User: What surface does this antibody Fv cover on its target, a bacterial HicA family toxin from a type II toxin-antitoxin system?
Target: MKREKLLAKARNNPKGLRFADLCKLAEDYGFRFRRQEGSHRIFRRDGVPRRLNFQPGRNGMAKEYQVHQLLELIDEYGEEG
Starting Fv: VH: EVQLQESGPSLVKPSQTLSLTCSVTGDSRRSIEFSWIRKFPGNKLEYMGYIRFKGETKYHPSLKSRISITRDTSKNQYYLQLNSVTTEDTATYYCARGYFDYWGQGTSVTVSS VL: DIVLTQSPATLSVTPGDSVSLSCRASQSVDKLFHWYQQKSHESPRLLIKYVGELESGIPSRFSGSGSGTDFTLSINSVETEDFGMYFCQQRYSFPYTFGGGTKLEIK

Structure prediction before any mutation:
Amino acid sequence: MKREKLLAKARNNPKGLRFADLCKLAEDYGFRFRRQEGSHRIFRRDGVPRRLNFQPGRNGMAKEYQVHQLLELIDEYGEEG
Amino acid sequence: EVQLQESGPSLVKPSQTLSLTCSVTGDSRRSIEFSWIRKFPGNKLEYMGYIRFKGETKYHPSLKSRISITRDTSKNQYYLQLNSVTTEDTATYYCARGYFDYWGQGTSVTVSS
Amino acid sequence: DIVLTQSPATLSVTPGDSVSLSCRASQSVDKLFHWYQQKSHESPRLLIKYVGELESGIPSRFSGSGSGTDFTLSINSVETEDFGMYFCQQRYSFPYTFGGGTKLEIK
Repeated sequence: MKREKLLAKARNNPKGLRFADLCKLAEDYGFRFRRQEGSHRIFRRDGVPRRLNFQPGRNGMAKEYQVHQLLELIDEYGEEG
Repeated sequence: EVQLQESGPSLVKPSQTLSLTCSVTGDSRRSIEFSWIRKFPGNKLEYMGYIRFKGETKYHPSLKSRISITRDTSKNQYYLQLNSVTTEDTATYYCARGYFDYWGQGTSVTVSS
Repeated sequence: DIVLTQSPATLSVTPGDSVSLSCRASQSVDKLFHWYQQKSHESPRLLIKYVGELESGIPSRFSGSGSGTDFTLSINSVETEDFGMYFCQQRYSFPYTFGGGTKLEIK
């Protein structure tokens, strides 16, 4: 799925985003996987001081608030990542 | 560094249209939405609606028939229009960026004969 | 609309006291729940987002906890600058709503 379409999916239905799609969306917008700490995946983006810490939700779904955390950073720091 | 400032009339007569402007300075980044919020006498806050950078709007259902939120991206300004006001629209009006991390200073509006 | 009920309406305390402010949602709001402070003659200021994440520049004496429908803002050792209004907010379901506020005032 193209990154713009995935971004629109996340904005329109954050409850319906799978965990793998959350991680892909972060990478599509410049957040790079750094390490895994237990069940947590840590992502950072150059120029963004806040790191992302994703943990899978139930049934392979993303946790909704983590989708919102990513969207907040994309909006604040730009889509050109 | 980001600053939001509301401006407009402090007194509006019933049945008239309230028009407010939010001027944004110091913001070089994009937010997905700018919002209008009002605070009634007695400290009750009401989220009125938003406009996103690309122009999408969403309005509180109780206001949908008389509210309009617009913008001029070249001036970095956001506008609130509230038609057919009554004394119950007396409030302090705020604009806010995105996830409410930046609020304007607020502008007090009284609706009175 | 999701109703947020804050209690108590007023807290009268002496600087140095530790306090907790409660906010209850009429239905689950997940972690899309935030706290604001508004001092007299000032605009609201975001304190805590996503239940427990302190906004940049907010002192560590502030903390948030809870989930779903029951949320708490805690202030460890209240300072004189902390007096004012505190509002909770949900951004789970539109329209986004605020609680009625808790006034923190000097005893």

Expert: It covers a largely helical, acid-rich face, including target Glu64, Tyr65, His68, Glu72 and Asp75. Numbering is sequential along each chain. All structures and binding effects here are computed, not measured. Each mutant is compared with the template, the best design so far.

User: Heavy-chain Arg30 grazes target Asp75 and Glu76, and heavy-chain Tyr99 contacts Glu72 and Asp75. Light-chain Leu32 rests on target Glu64, Tyr65 and His68. Would changing arginine 30 to lysine, tyrosine 99 to arginine and leucine 32 to valine alter binding?

Expert: Yes, predicted binding is stronger, and this becomes the template. Heavy-chain Arg99 replaces a hydrogen bond to target Asp75 with a salt bridge, plausibly suiting this acidic patch, while light-chain Val32 keeps Tyr65 and His68. No change can be credited alone.

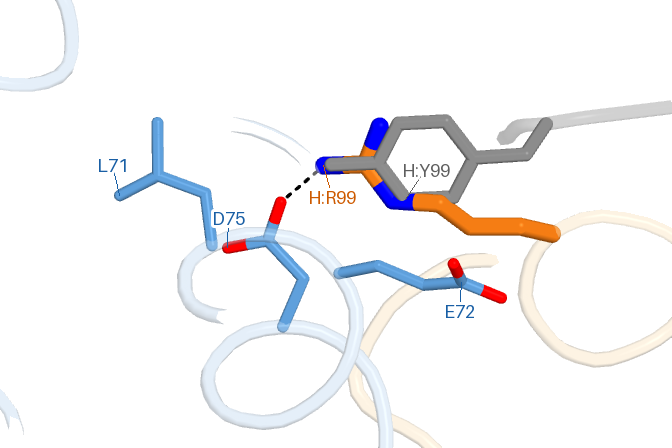
Heavy-chain tyrosine 99 to arginine beside target Leu71, Glu72 and Asp75, with the old side chain gray, the new orange and target residues blue. In every panel, a dashed line is a polar contact in that particular model; the discussion ignores those that don't recur across predictions.

User: Heavy-chain Glu33 lies near target Asp75, and heavy-chain Phe53 has no steady contact. How would binding shift with glutamate 33 to methionine and phenylalanine 53 to serine?

Expert: It is predicted to strengthen greatly, so both carry forward. Heavy-chain Met33 packs against target Asp75, probably relieving repulsion between two acids. Heavy-chain Ser53 only brushes target Glu79.

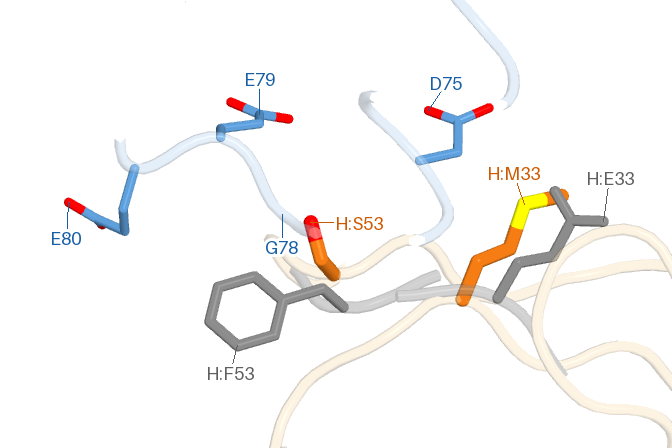
Heavy-chain glutamate 33 to methionine and phenylalanine 53 to serine, near target Asp75 and Glu79.

User: Light-chain Asp30, near target Glu64, hydrogen-bonds to the Tyr65 backbone. Light-chain Val32 touches target Tyr65 and His68. With aspartate 30 to asparagine and valine 32 to histidine, would the complex be more or less stable?

Expert: Much less stable, by prediction, so the template stays. No reliable binding position emerges, leaving crowding by the larger histidine only a guess.

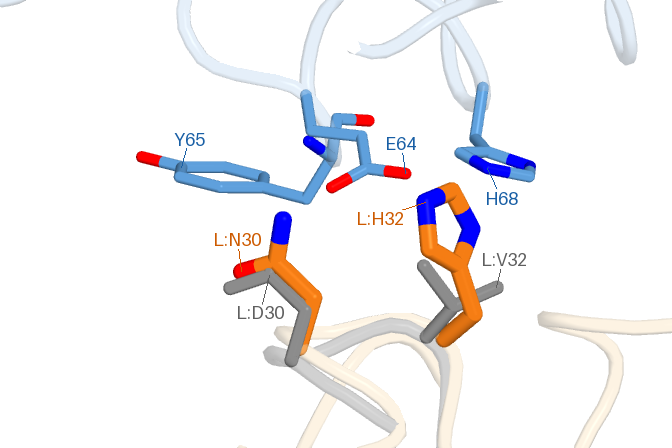
Light-chain aspartate 30 to asparagine and valine 32 to histidine, overlaid on the template's pose by target Glu64, Tyr65 and His68.

User: Heavy-chain Arg52 lies against target Arg11 and pairs with Asp75. Would arginine 52 to tyrosine, plus light-chain valine 32 to tyrosine over target Tyr65 and His68, affect binding?

Expert: Yes, expected binding is far weaker, and both are dropped. The arrangement is uncertain, but tyrosine cannot form arginine's salt bridge and may be too bulky in valine's place.

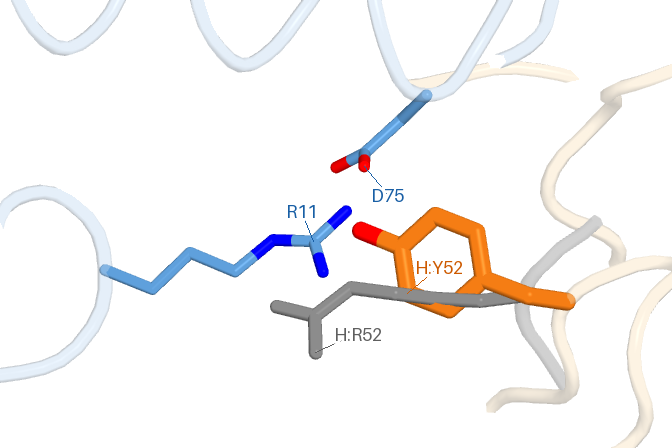
Heavy-chain arginine 52 to tyrosine, overlaid on the template's pose by target Arg11 and Asp75.

User: Heavy-chain Ile32 skims target Glu76, while light-chain Tyr50 contacts target His68, Gln69 and Glu72. How would binding respond to isoleucine 32 to valine and tyrosine 50 to asparagine?

Expert: It would likely weaken sharply, and neither is kept. The model cannot place this mutant confidently; losing the ring's broad packing is a plausible cause.

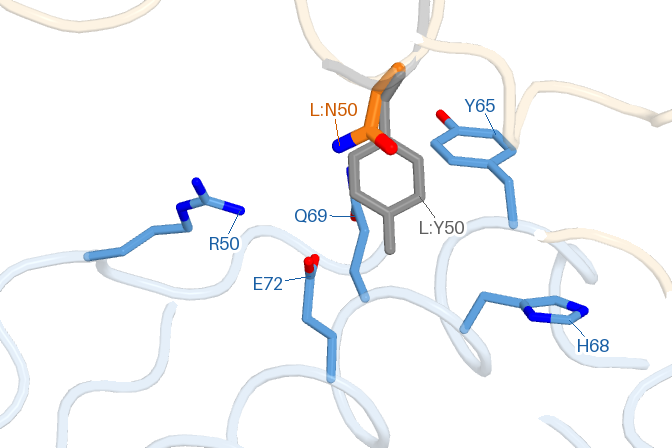
Light-chain tyrosine 50 to asparagine, overlaid on the template's pose by target His68, Gln69 and Glu72.

User: Suppose we change heavy-chain arginine 52 to lysine, at target Arg11 and Asp75, and light-chain aspartate 30 to tyrosine, at Glu64 and Tyr65. Is the complex more or less stable?

Expert: Far less stable in the prediction, so the template stands. No dependable structure results. Lysine retains the charge, so either arginine's shape matters or the tyrosine is disruptive, or both.

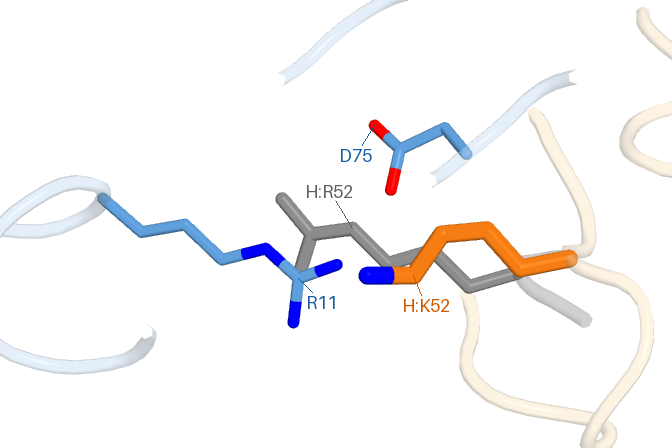
Heavy-chain arginine 52 to lysine, with target Arg11 and Asp75.

User: Heavy-chain Phe34 has no steady contact, and light-chain Lys31 leans on target Tyr65. Would phenylalanine 34 to isoleucine and lysine 31 to methionine make a difference?

Expert: Yes, modelled binding is stronger, making this the template. Light-chain Met31 still meets target Tyr65, whose ring may prefer an uncharged neighbor. Heavy-chain Ile34 makes no steady contact, but heavy-chain Ser53 gains hydrogen bonds to target Asp75 as heavy-chain Arg99 loses its bridge there.

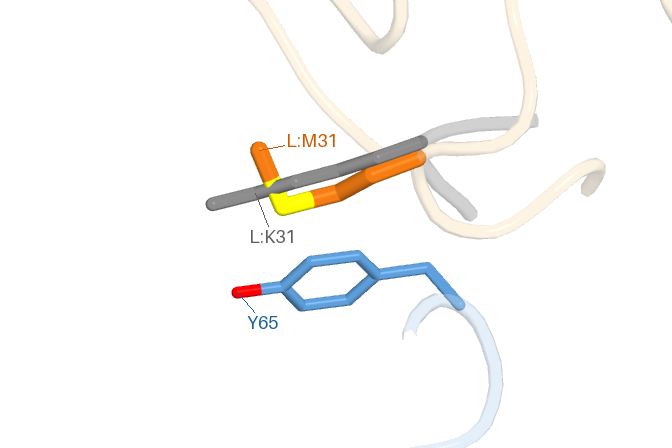
Light-chain lysine 31 to methionine, with target Tyr65.

User: Heavy-chain Asp101 has no steady partner, and light-chain Arg91 forms a salt bridge with target Glu72. How would binding move with aspartate 101 to serine and arginine 91 to threonine?

Expert: It is predicted to strengthen, and both join the template. The binder repositions: heavy-chain Ser101 hydrogen-bonds to target Glu72 and Glu76, heavy-chain Arg99 regains its Asp75 bridge, and light-chain Thr91 just reaches His68. A neutral hydroxyl probably suits those glutamates better than another acid.

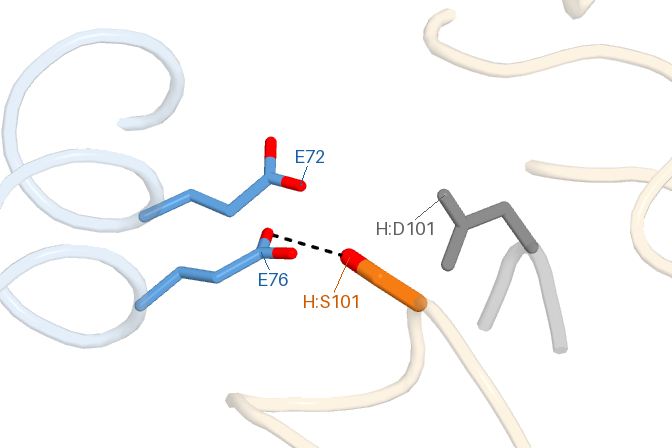
Heavy-chain aspartate 101 to serine, with target Glu72 and Glu76.

User: Heavy-chain Arg99 contacts target Leu71, Glu72 and Asp75. Light-chain Tyr50 packs along target His68, Gln69 and Glu72, with two hydrogen bonds. Would arginine 99 to histidine and tyrosine 50 to phenylalanine leave the complex more or less stable?

Expert: About equally stable, as computed, so the template remains. Heavy-chain His99 hydrogen-bonds to target Asp75, and light-chain Phe50 preserves the packing, suggesting the ring matters more than its hydroxyl.

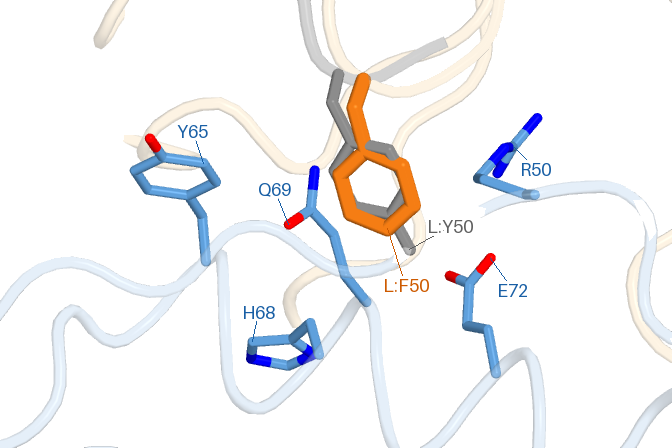
Light-chain tyrosine 50 to phenylalanine, with target His68, Gln69 and Glu72.

User: Heavy-chain Ser53 grazes target Glu79. Light-chain Tyr92 packs on target Glu64 and His68, hydrogen-bonding to the former. Would serine 53 to alanine and tyrosine 92 to histidine alter binding?

Expert: No, predicted binding is essentially unchanged, and neither is adopted. Light-chain His92 keeps the hydrogen bond but not the packing, while heavy-chain Ala53 contacts target Asp75 and Tyr77. Gains and losses may cancel.

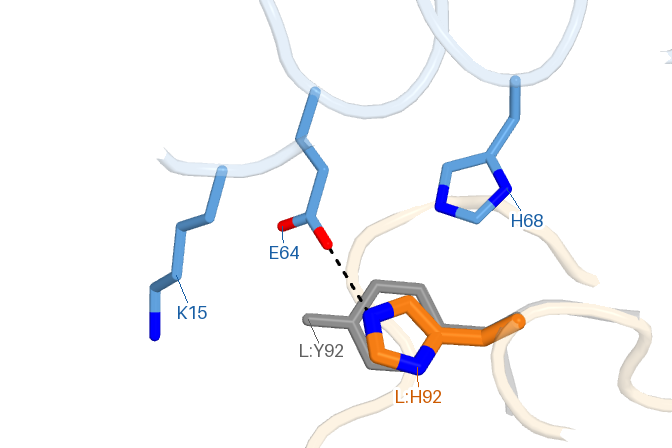
Light-chain tyrosine 92 to histidine, with target Lys15, Glu64 and His68.

User: Heavy-chain Arg29 hydrogen-bonds to the target backbone at Glu76 and Tyr77. How would binding shift with arginine 29 to tyrosine, heavy-chain arginine 52 to asparagine at target Arg11 and Asp75, and light-chain aspartate 30 to threonine at Tyr65?

Expert: It would likely weaken greatly, so none is kept. Heavy-chain Tyr29 spreads across target Gly47 and Tyr77 through Glu80. That apparently cannot offset heavy-chain Asn52 losing the Asp75 bridge and light-chain Thr30 losing the Tyr65 hydrogen bond.

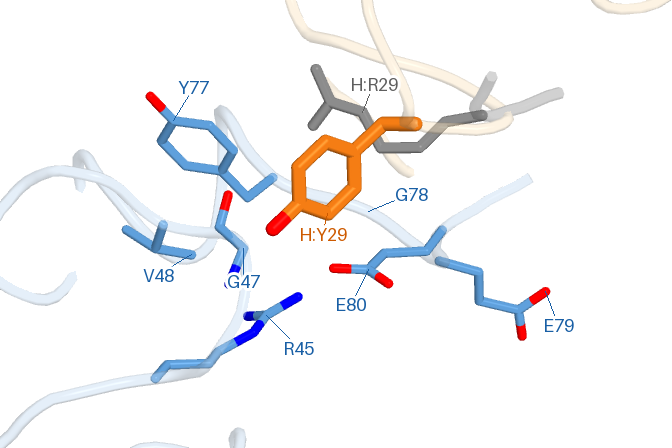
Heavy-chain arginine 29 to tyrosine, with target Gly47 and Tyr77 through Glu80.

User: Heavy-chain Ser101 bonds to target Glu72 and Glu76; light-chain Glu53 pairs with target Arg50 and hydrogen-bonds to Gln69. With serine 101 to glycine and glutamate 53 to leucine, is the complex more or less stable?

Expert: Less stable, by prediction, and the template holds. Neither new side chain can make those polar bonds, which probably explains the loss.

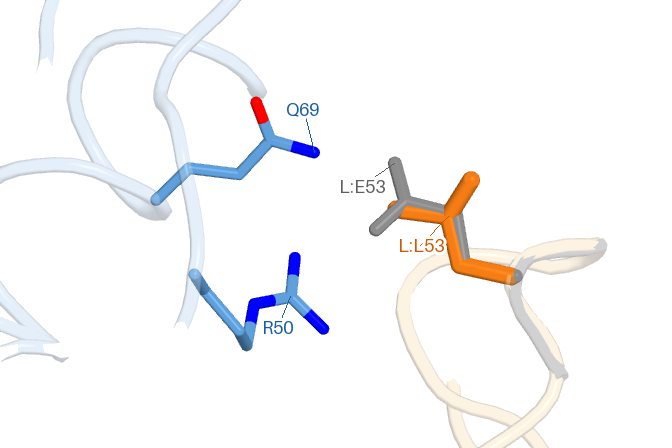
Light-chain glutamate 53 to leucine, with target Arg50 and Gln69.

User: Would light-chain aspartate 30 to threonine, at target Tyr65, and light-chain tyrosine 50 to threonine, at His68, Gln69 and Glu72, affect binding?

Expert: Yes, expected binding is weaker, so both are dropped. Light-chain Thr30 loses the backbone bond. Light-chain Thr50 touches target Tyr65 and Gln69 but seems too short to reach His68 and Glu72.

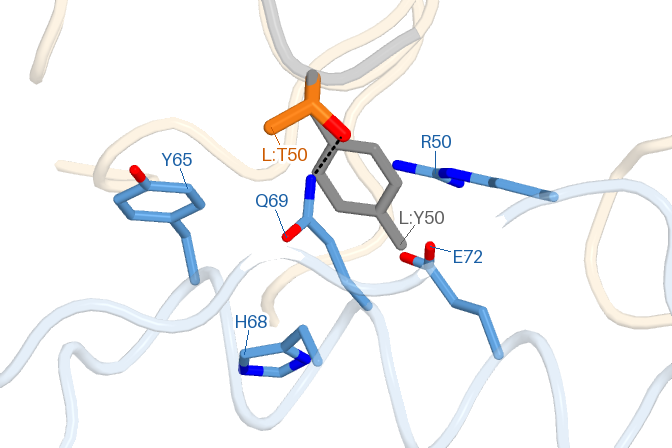
Light-chain tyrosine 50 to threonine, with target Tyr65, His68, Gln69 and Glu72.

User: How would binding respond to heavy-chain arginine 52 to asparagine at target Arg11 and Asp75, heavy-chain serine 53 to valine near Glu79, and light-chain aspartate 30 to asparagine at Tyr65?

Expert: It is predicted to weaken sharply, leaving the template in place. Light-chain Asn30 bonds to target Glu64 instead of Tyr65, and heavy-chain Val53 meets Gly78. Heavy-chain Asn52 has no steady contact, a likely cost.

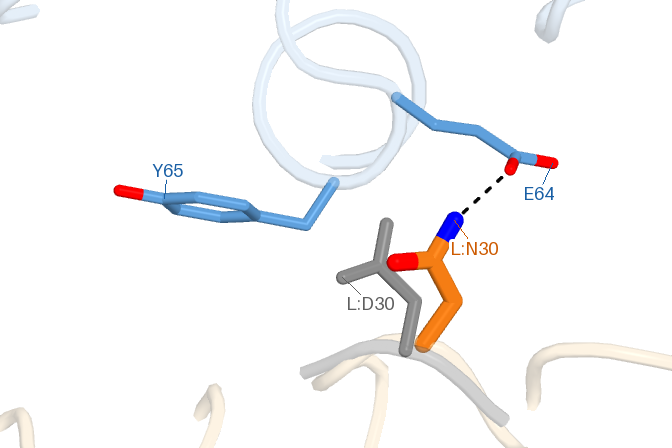
Light-chain aspartate 30 to asparagine, with target Glu64 and Tyr65.

User: Take heavy-chain arginine 52 to phenylalanine, at target Arg11 and Asp75, and heavy-chain glycine 98 to serine, where glycine skims Glu76. Is the complex more or less stable?

Expert: Much less stable, as modelled, so neither is kept. Heavy-chain Phe52 touches both of arginine's partners and heavy-chain Ser98 packs on target Glu76, but packing apparently cannot replace the salt bridge.

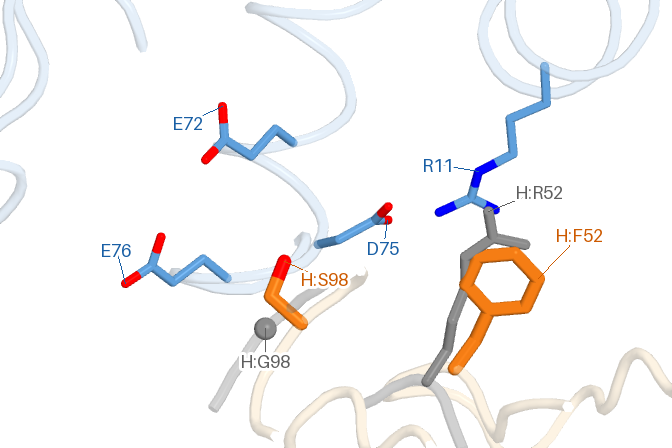
Heavy-chain arginine 52 to phenylalanine and glycine 98 to serine, with target Arg11, Glu72, Asp75 and Glu76.

User: Which design comes out best overall?

Expert: The eighth mutant, confidently modelled and predicted to bind far better than the start: VH: EVQLQESGPSLVKPSQTLSLTCSVTGDSRKSIMISWIRKFPGNKLEYMGYIRSKGETKYHPSLKSRISITRDTSKNQYYLQLNSVTTEDTATYYCARGRFSYWGQGTSVTVSS VL: DIVLTQSPATLSVTPGDSVSLSCRASQSVDMVFHWYQQKSHESPRLLIKYVGELESGIPSRFSGSGSGTDFTLSINSVETEDFGMYFCQQTYSFPYTFGGGTKLEIK

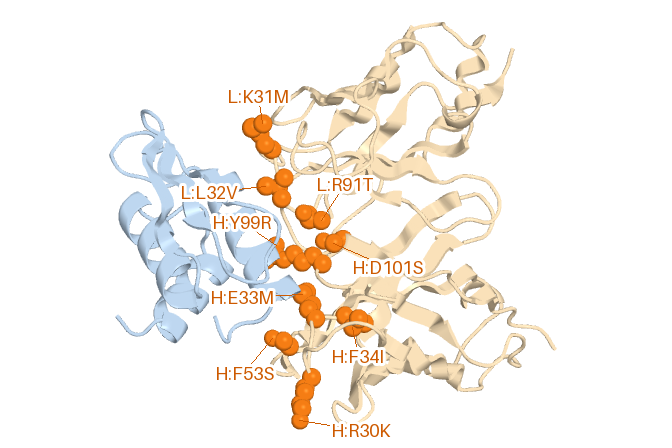
The final complex, target pale blue and binder pale orange, with side chains that differ from the start as orange spheres.

User: What does this target want from a binder?

Expert: The predictions favor positive or neutral partners for target Glu72, Asp75 and Glu76: heavy-chain Arg52 and Arg97, methionine at 33, arginine or histidine at 99, and serine at 101. On the light chain, they favor Met31 and a compact Val32 against target Tyr65, an aromatic ring at 50 across His68 to Glu72, and Glu53 facing Arg50.

They disfavor acids at heavy-chain 33 and 101, rings at light-chain 32 and small polar residues at light-chain 50. Every mutant replacing heavy-chain Arg52 or light-chain Asp30 fares worse, although the latter sits beside another acid. Because changes always come in groups, each preference remains an inference.